Substitutions in an antibody Fv against an acyl carrier protein

The target was an acyl carrier protein from Streptomycetaceae.

Target sequence: MNIKSRLEKIWAAHLECEDDFQSSDFFDCGGTSVTAVHLAADIQEEFGVEIDALEVVTHGDFLLLVNLIAERVAADSEGGH

Starting Fv, numbered sequentially along each chain: VH: EVKLVESEGGLVQPGSSMKFSCTASGFTFSRYGYAWVRQVPGKGLEWVANIENHRNRTDYLDSLKSRFIISRDNAKNILYLQMSSLKSEDTATYYCARYDYFINVLYWGQGTTLTVSS VL: DIVMTQSQKFMSTSVGDRVSVTCKASQNIRDDVAWYQQKPGQSPKALIYSATNRVSGVPDRFTGSGSGTDFTLTINNVQSEDLAYFCQQTYSDKITFGGGTKLEIK

Backbone model:
């Protein structure tokens, strides 16, 4: 249910996190174009939404990415078009 | 007005089955997750199950997993709880609750009481 | 499972007082705490989300604080209708609640 805590696990698996990662940025955590592709794939699998590597990069603030995922989850009302 | 209304409760015998429904109005049902939470008189709140707006993603209290099924009908704006092999320890007030993905907080229905007794 | 502990089950107070209700998590849950009020015969109503944010329409006499494992709901200017308060962790899909704190108003 909680998108923020679920993204935290995915983020930590691909990036170097500090204790205050919720105020951190993708690139400051060591993110690369390869990391963005892998993060996007894990997000799609975990949440069942369409988010690509460009959107990960452009929403690189952790909480901004949480909000993008929440909007996509809420918009996916019919569950699996 | 945001509203969640559980179906009428009842008195049933051990081993029986029962299904609760929760009818939602005043908001877009499909944009939210849902949970069932129960409260034994004089005791605390116990989470029963949740369902995300993706229809195949559910989770349950481990001790209830084999007997309880949560489901939702987005077209009718109804949340369900199917309960089977009921035991006296399932006696409680059952609440349906809406989960907001943006703020991670529950909005609660009015509750309905199940009594399981011989 | 994440255990939420409200060590004070009952608190005696008077109308107009300031009281603090505490909640401790068994692990770091960041700010993933909600607070609820429950009146007798009623369902819980949300007061605070994400440890510190008031739900829309909640009076500013309710404030939330804390992060990590230690969380506090502060109630200023206690009213005669203030009865029971529960914390909830939202960090895990397996939602858990504190045991509750009941205010007894003199």
């Amino acid at each position: 249910m909680n998108i923020k805590s679920r993204l935290e696990k995915i983020w930590a698996a691909h990036l170097e996190c500090e204790d205050d990662f919720q105020s951190s940025d993708f690139f400051d955590c060591g993110g690369t174009s390869v990391t963005a592709v892998h993060l996007a794939a894990d997000i799609q699998e975990e949440f069942g939404v369409e988010i690509d590597a460009l959107e990960v990069v452009t929403h690189g603030d952790f909480l901004l990415l949480v909000n993008l995922i929440a909007e996509r989850v809420a918009a996916d009302s019919e569950g699996g078009h | 007005e945001v509203k969640l209304v559980e179906s009428e409760g009842g008195l049933v015998q051990p081993g029986s089955s029962m299904k609760f429904s929760c009818t939602a109005s005043g908001f877009t049902f499909s944009r939210y997750g849902y949970a069932w939470v129960r409260q034994v008189p004089g005791k605390g709140l116990e989470w029963v199950a949740n369902i995300e707006n993706h229809r195949n993603r559910t989770d349950y209290l481990d001790s209830l997993k084999s007997r309880f099924i949560i489901s939702r009908d987005n077209a009718k704006n109804i949340l369900y709880l199917q309960m089977s092999s009921l035991k006296s320890e399932d006696t409680a007030t059952y609440y349906c609750a809406r989960y907001d993905y943006f703020i991670n907080v529950l909005y609660w229905g009015q509750g309905t009481t199940l009594t399981v007794s011989s | 499972d994440i255990v939420m502990t409200q060590s004070q089950k009952f608190m005696s107070t008077s109308v107009g007082d300031r009281v603090s209700v505490t909640c401790k998590a068994s692990q770091n849950i960041r700010d993933d705490v909600a607070w609820y009020q429950q009146k007798p015969g009623q369902s819980p109503k949300a007061l605070i989300y994400s440890a510190t944010n008031r739900v829309s329409g909640v009076p500013d006499r309710f404030t939330g604080s804390g992060s990590g494992t230690d969380f506090t709901l502060t109630i200023n200017n206690v009213q005669s209708e203030d009865l029971a308060y529960f914390c909830q962790q939202t960090y895990s899909d397996k939602i858990t609640f504190g045991g509750g704190t009941k205010l007894e108003i003199k």

All structures and changes in binding described here were predicted, not measured.

The first mutant, heavy-chain R57Y/Y99V, gave a large predicted loss against the starting design. R57, in CDR-H2, had formed a salt bridge with target E46 while lying near the like charge of target R6. Y99, in CDR-H3, had rested against target M1 and hydrogen-bonded to the backbone of target N2. Tyrosine lacks the charge for the first role, and valine lacks the reach and hydroxyl for the second. The mutant could not be placed reliably on the target, and the two effects could not be separated. The starting design remained the current lead.

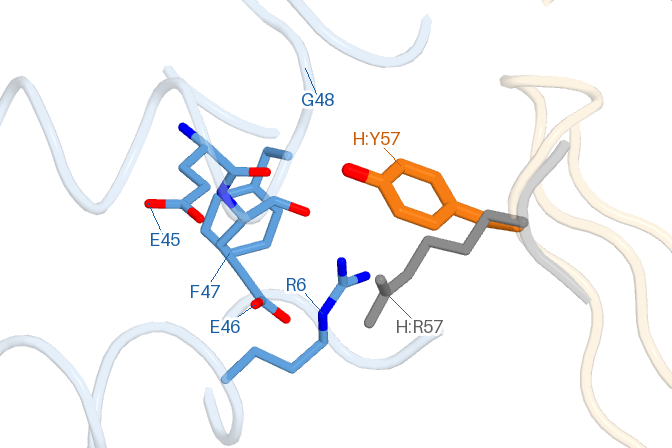
Heavy-chain R57Y overlaid on the starting pose near target R6, E45, E46, F47 and G48, with the old side chain gray, the new one orange and target residues blue. Only one of the repeated predictions is pictured each time, with dashes for its possible hydrogen bonds; the text goes by what most predictions agree on, which may be fewer bonds.

Heavy-chain I51V left predicted binding about the same. This CDR-H2 residue only grazed target M1 as either isoleucine or valine, so the missing methyl group probably mattered little. The hydrogen bond from heavy-chain Y99 to the target N2 backbone also disappeared, at no evident cost. The substitution was not kept.

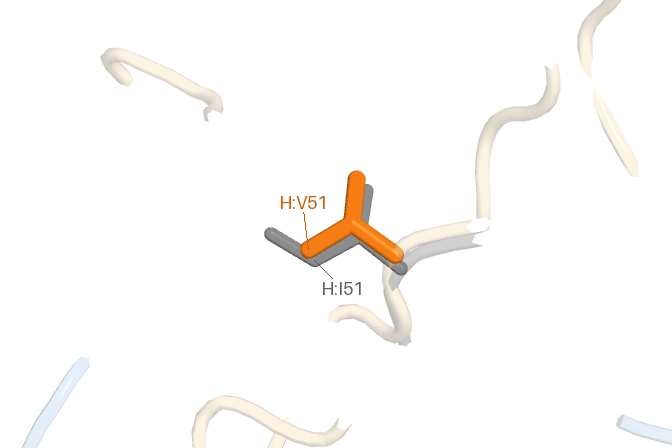
Heavy-chain I51V, with no target residue near enough to be drawn.

With light-chain R30K/Y91N, there was no appreciable predicted change. In CDR-L1, lysine preserved the salt bridge that R30 had made with target E8 and lay against that residue, but gave up the contact with target F21. In CDR-L3, N91 lost the tyrosine's packing against target S5 but kept the hydrogen bond to it, which came from the antibody's backbone. Heavy-chain N104 also came to touch target N2. Retaining the polar links may explain why the pair was tolerated. The current lead was unchanged.

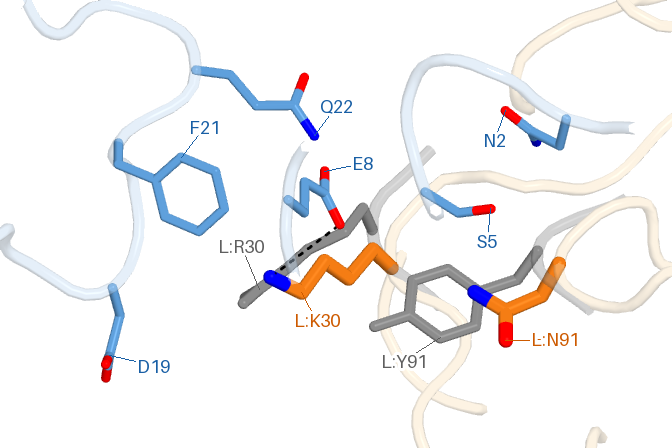
Light-chain R30K/Y91N among target N2, S5, E8, D19, F21 and Q22.

Heavy-chain R57Q, on its own, produced a large predicted loss and was discarded. No dependable bound structure emerged. Glutamine is long and polar, and it would remove any repulsion from target R6, but it cannot form a salt bridge with target E46. The attraction to E46 therefore seemed to be worth much more than the cost of sitting near R6.

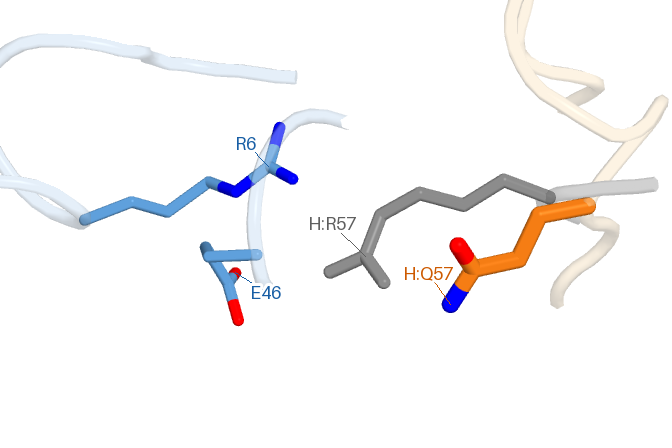
Heavy-chain R57Q overlaid on the starting pose beside target R6 and E46.

For heavy-chain F102G, the result was a predicted loss. The CDR-H3 phenylalanine had covered target A70 and E71 on a helix surface, whereas glycine scarcely reached A70. New contacts appeared from heavy-chain N53 to target S77, heavy-chain Y101 to target M1 and heavy-chain N104 to target N2, but they did not compensate. The ring's broad nonpolar face was probably what was missed, although glycine may also have loosened the loop. F102 was retained.

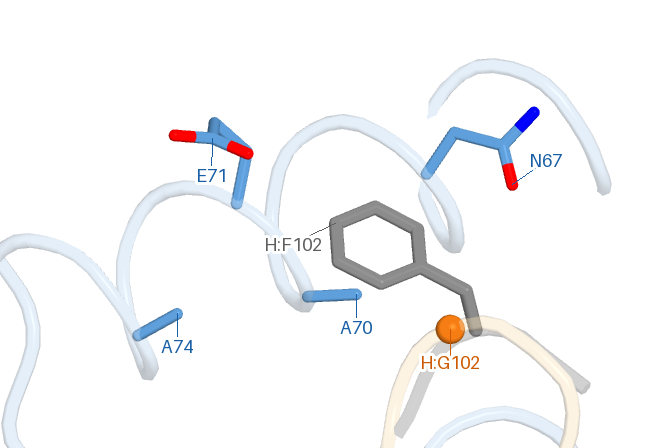
Heavy-chain F102G facing target N67, A70, E71 and A74.

Heavy-chain G33S/R57A led to a large predicted loss, and neither substitution was kept. G33, in CDR-H1, had made only marginal contact with target M1, while alanine at 57 again removed the charge that paired with target E46. The mutant's position on the target was too uncertain to read contacts from. Given R57Q, losing the arginine could have been enough, leaving the effect of the serine unknown.

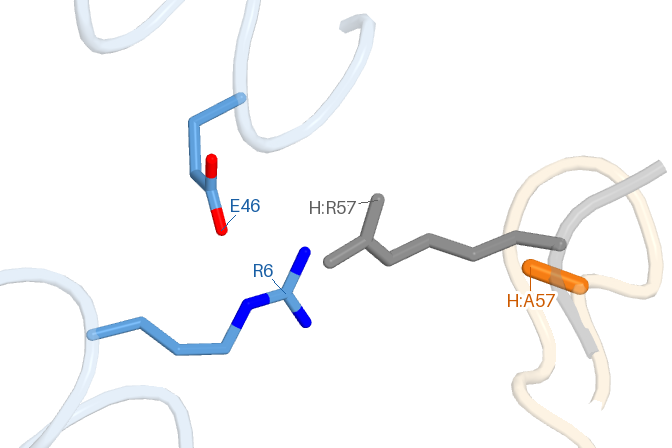
The heavy-chain R57A site with target R6 and E46.

Heavy-chain Y34M brought a predicted gain and became the current lead. This CDR-H1 residue hardly met target M1 before or after, and the differences lay elsewhere. Heavy-chain R55 took up a contact with target G48 as heavy-chain H54 lost it. Heavy-chain N53 stopped packing against target V73, and heavy-chain R31 lost its salt bridge with target E71. These contacts did not explain the gain. Methionine may have fitted better beneath the loop and adjusted how it was presented.

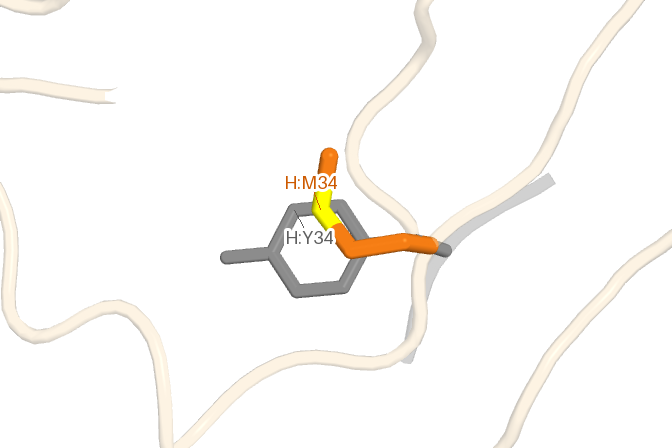
Heavy-chain Y34M, shown without target residues because none lies close enough.

On the Y34M background, heavy-chain S30L/F102E showed a large predicted loss, and the current lead stood. S30, in CDR-H1, had lightly brushed target A74 and S77, and F102 had lain over target A70 and E71. No convincing complex was obtained. Glutamate at 102 would replace a nonpolar ring with a negative charge beside E71, a plausible mismatch in view of F102G, but the bulkier leucine could also have contributed.

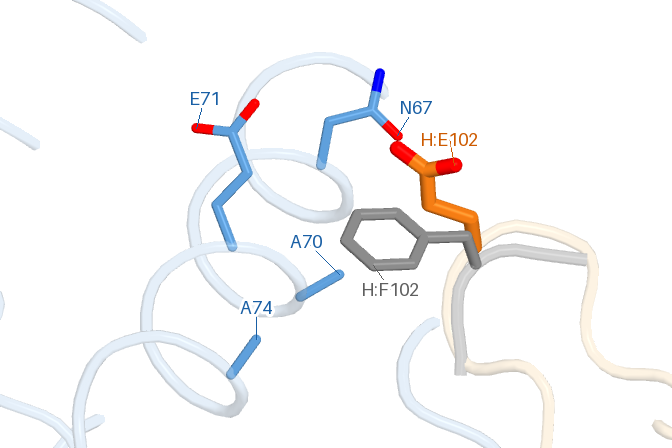
The heavy-chain F102E site with target N67, A70, E71 and A74.

The next mutant, heavy-chain S30E/Y101N, came out as a large predicted loss. E30 made no lasting contact with the target. Y101, in CDR-H3, had spanned the hydrophobic target residues I3 and V73, and the shorter asparagine reached only I3. Heavy-chain E52 also lost both its packing against target M1 and its hydrogen bond to the M1 backbone. New contacts from heavy-chain N104 to target N2 and light-chain I95 to M1 did not make up the difference. Poorer coverage of the hydrophobic patch was a likely cause, though it was not isolated. Both substitutions were dropped.

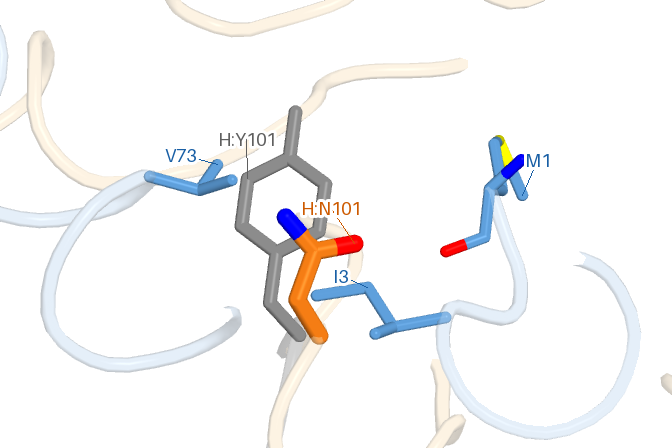
The heavy-chain Y101N site with target M1, I3 and V73.

Predicted binding was essentially unchanged by heavy-chain G33A. The added methyl group turned a glancing approach to target M1 into real packing. Heavy-chain H54 also gained a contact with target G79, and heavy-chain R57 gained a hydrogen bond to the target E46 backbone. There was evidently room for a small side chain, but the extra contacts brought no clear benefit, and the current lead kept its glycine.

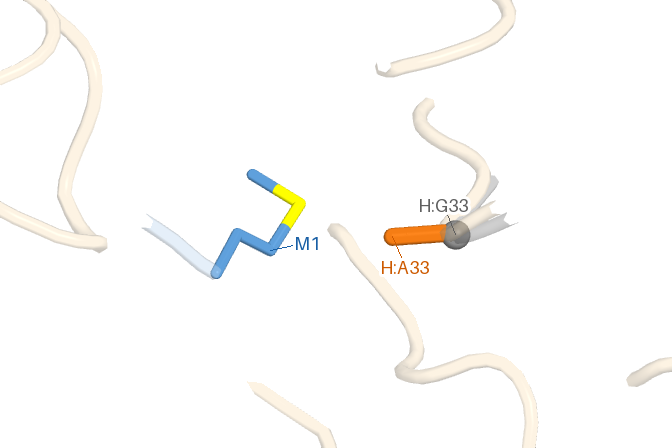
Heavy-chain G33A next to target M1.

Heavy-chain R31H/E52P resulted in a large predicted loss and was set aside. In the current lead, R31 of CDR-H1 lay against target A74 and formed a salt bridge with target E78. E52 of CDR-H2 touched target M1, hydrogen-bonded to its backbone and paired with target R6. Histidine is shorter than arginine and mostly neutral, while proline has no charge and constrains the loop. The mutant had no trustworthy pose, and either substitution could have been responsible.

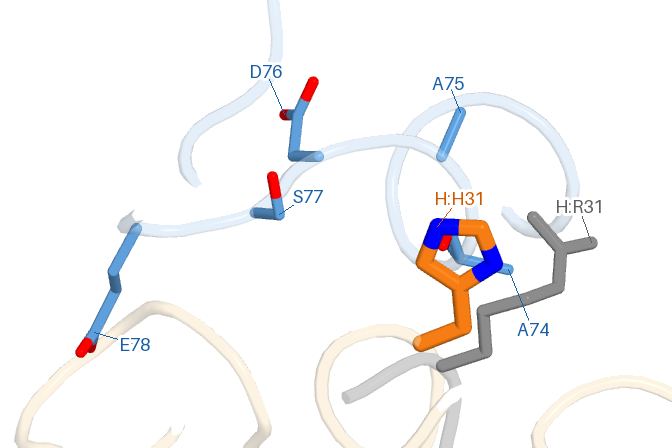
The heavy-chain R31H site alongside target A74, A75, D76, S77 and E78.

Heavy-chain Y101R alone gave a large predicted loss, so the tyrosine stayed. Arginine still reached target I3 and V73 and even added target A70, so lost contacts did not explain the result. More likely, a flexible, charged side chain suited this nonpolar surface less well than an aromatic ring did. That reading also fitted the earlier mutant containing Y101N.

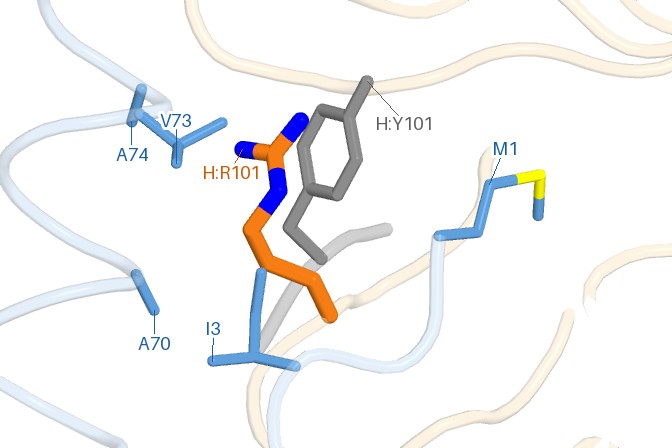
Heavy-chain Y101R among target M1, I3, A70, V73 and A74.

Combining heavy-chain I103T with light-chain S92T yielded a predicted gain, and both joined Y34M in the current lead. Neither residue, in CDR-H3 and CDR-L3 respectively, held a steady contact with the target before or after. The visible difference was the return of the salt bridge between heavy-chain R31 and target E71. An indirect effect on loop shape was possible, but the contacts offered little explanation and neither threonine could be credited alone.

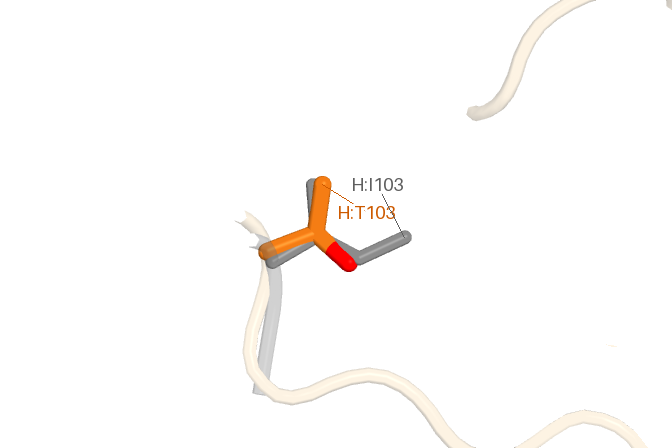
The heavy-chain I103T site, with no target residue within drawing distance.

Light-chain T90M/Y91M was scored as a large predicted loss and went no further. These CDR-L3 residues had used their backbones to hydrogen-bond to target N2 and S5 respectively, and the Y91 ring had rested on S5. The mutant did not settle into a reliable binding position. Methionines have the same backbone groups, so the longer side chain at 90 may have crowded the site, or the pair may have reshaped the loop. The earlier tolerance of N91 argued against loss of the ring alone as the cause.

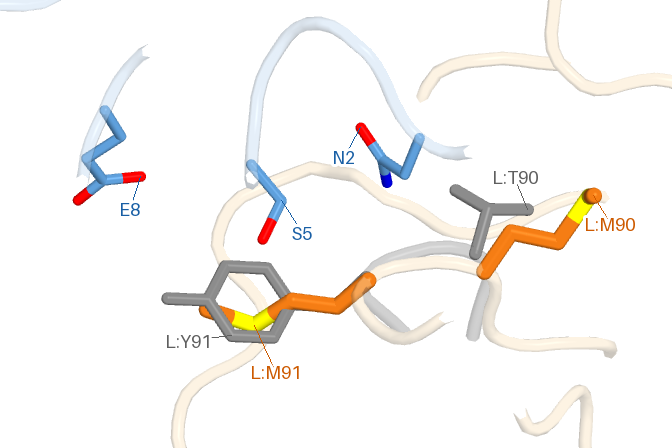
Light-chain T90M/Y91M near target N2, S5 and E8.

Light-chain Y91W made little difference to predicted binding. Tryptophan kept the backbone hydrogen bond and the packing at target S5, and extended to target E8. Meanwhile, light-chain R30 lost contact with target F21, light-chain D32 lost its salt bridge with target K4, and light-chain D93 no longer lay against target M1. The larger ring appeared to trade contacts with its neighbors, and it was not adopted.

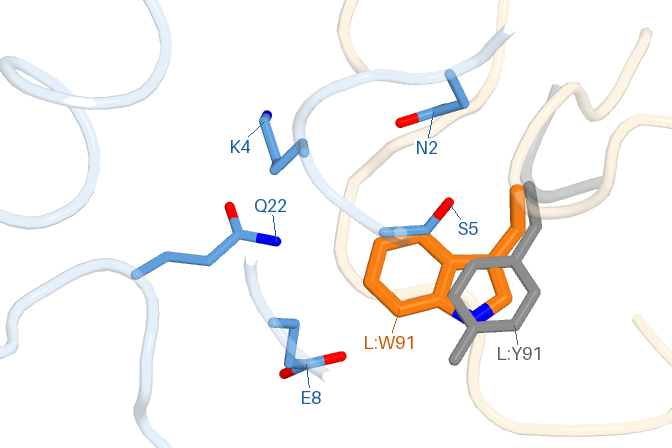
Light-chain Y91W with target N2, K4, S5, E8 and Q22.

Light-chain I29V/T90D delivered a predicted gain and was carried into the current lead. Position 29, in CDR-L1, had no persistent target contact in either form. D90 kept the backbone hydrogen bond to target N2 and now fitted against that residue as well. Light-chain Y91 gained contact with target E8, while light-chain R30 lost target F21 and light-chain D93 lost its hydrogen bond to the target M1 backbone. A short, polar aspartate may suit the space beside N2 better than methionine, but its contribution was not separated from that of V29.

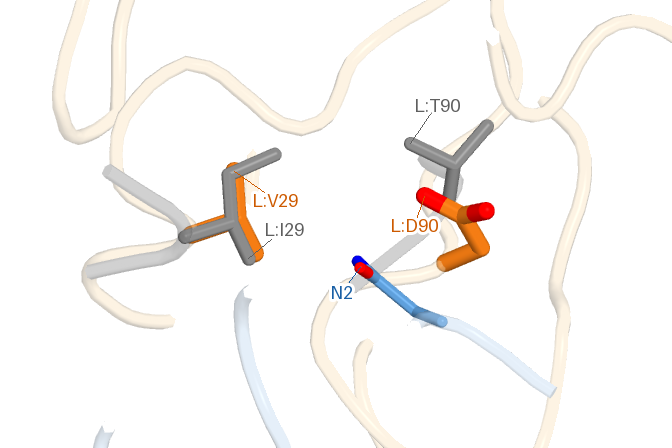
Light-chain I29V/T90D with target N2.

The best design overall carried heavy-chain Y34M/I103T and light-chain I29V/S92T/T90D. It showed a large predicted gain over the starting design, with a confidently modelled interface.

Final Fv: VH: EVKLVESEGGLVQPGSSMKFSCTASGFTFSRYGMAWVRQVPGKGLEWVANIENHRNRTDYLDSLKSRFIISRDNAKNILYLQMSSLKSEDTATYYCARYDYFTNVLYWGQGTTLTVSS VL: DIVMTQSQKFMSTSVGDRVSVTCKASQNVRDDVAWYQQKPGQSPKALIYSATNRVSGVPDRFTGSGSGTDFTLTINNVQSEDLAYFCQQDYTDKITFGGGTKLEIK

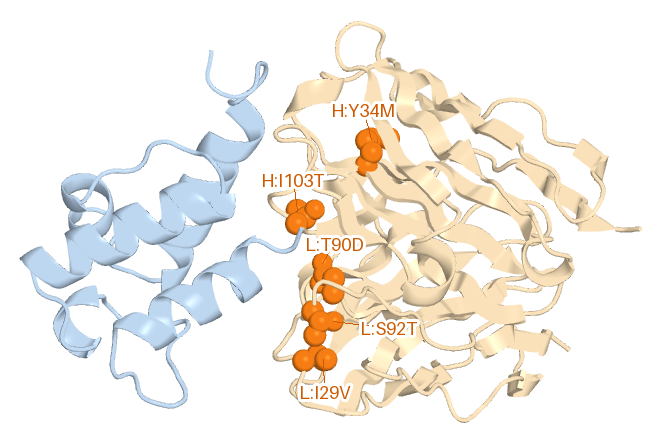
The whole final complex, with the target pale blue, the Fv pale orange and side chains that differ from the start as orange spheres.

For this target, the predictions favor a binder that surrounds the N-terminus and covers the neighboring helix surface. The best-supported needs are arginine at heavy-chain 57 to pair with target E46, and aromatic rings at heavy-chain 101, over target I3 and V73, and 102, over target A70 and E71. Heavy-chain N50, E52 and Y99 enclose target M1, with E52 also pairing with target R6, although none was tested alone. Heavy-chain N53 and H54 hydrogen-bond to the backbone of the target's C-terminal stretch.

On the light chain, the modelled interface favors a positive charge at 30 for target E8, acidic residues at 31 and 32 for target K4, and a CDR-L3 backbone able to hydrogen-bond to target N2 and S5. Aspartate at 90 belongs to the best design, and position 91 accepts tyrosine, tryptophan or, alongside K30, asparagine.

The predictions disfavor neutralizing heavy-chain 57, replacing the rings at heavy-chain 101 and 102 with small or charged residues, and placing methionines at both light-chain 90 and 91. Extra contacts alone did not ensure a predicted gain. Four of the five retained substitutions made little or no contact with the target, which suggests preserving the main anchors while varying the loop residues that support them.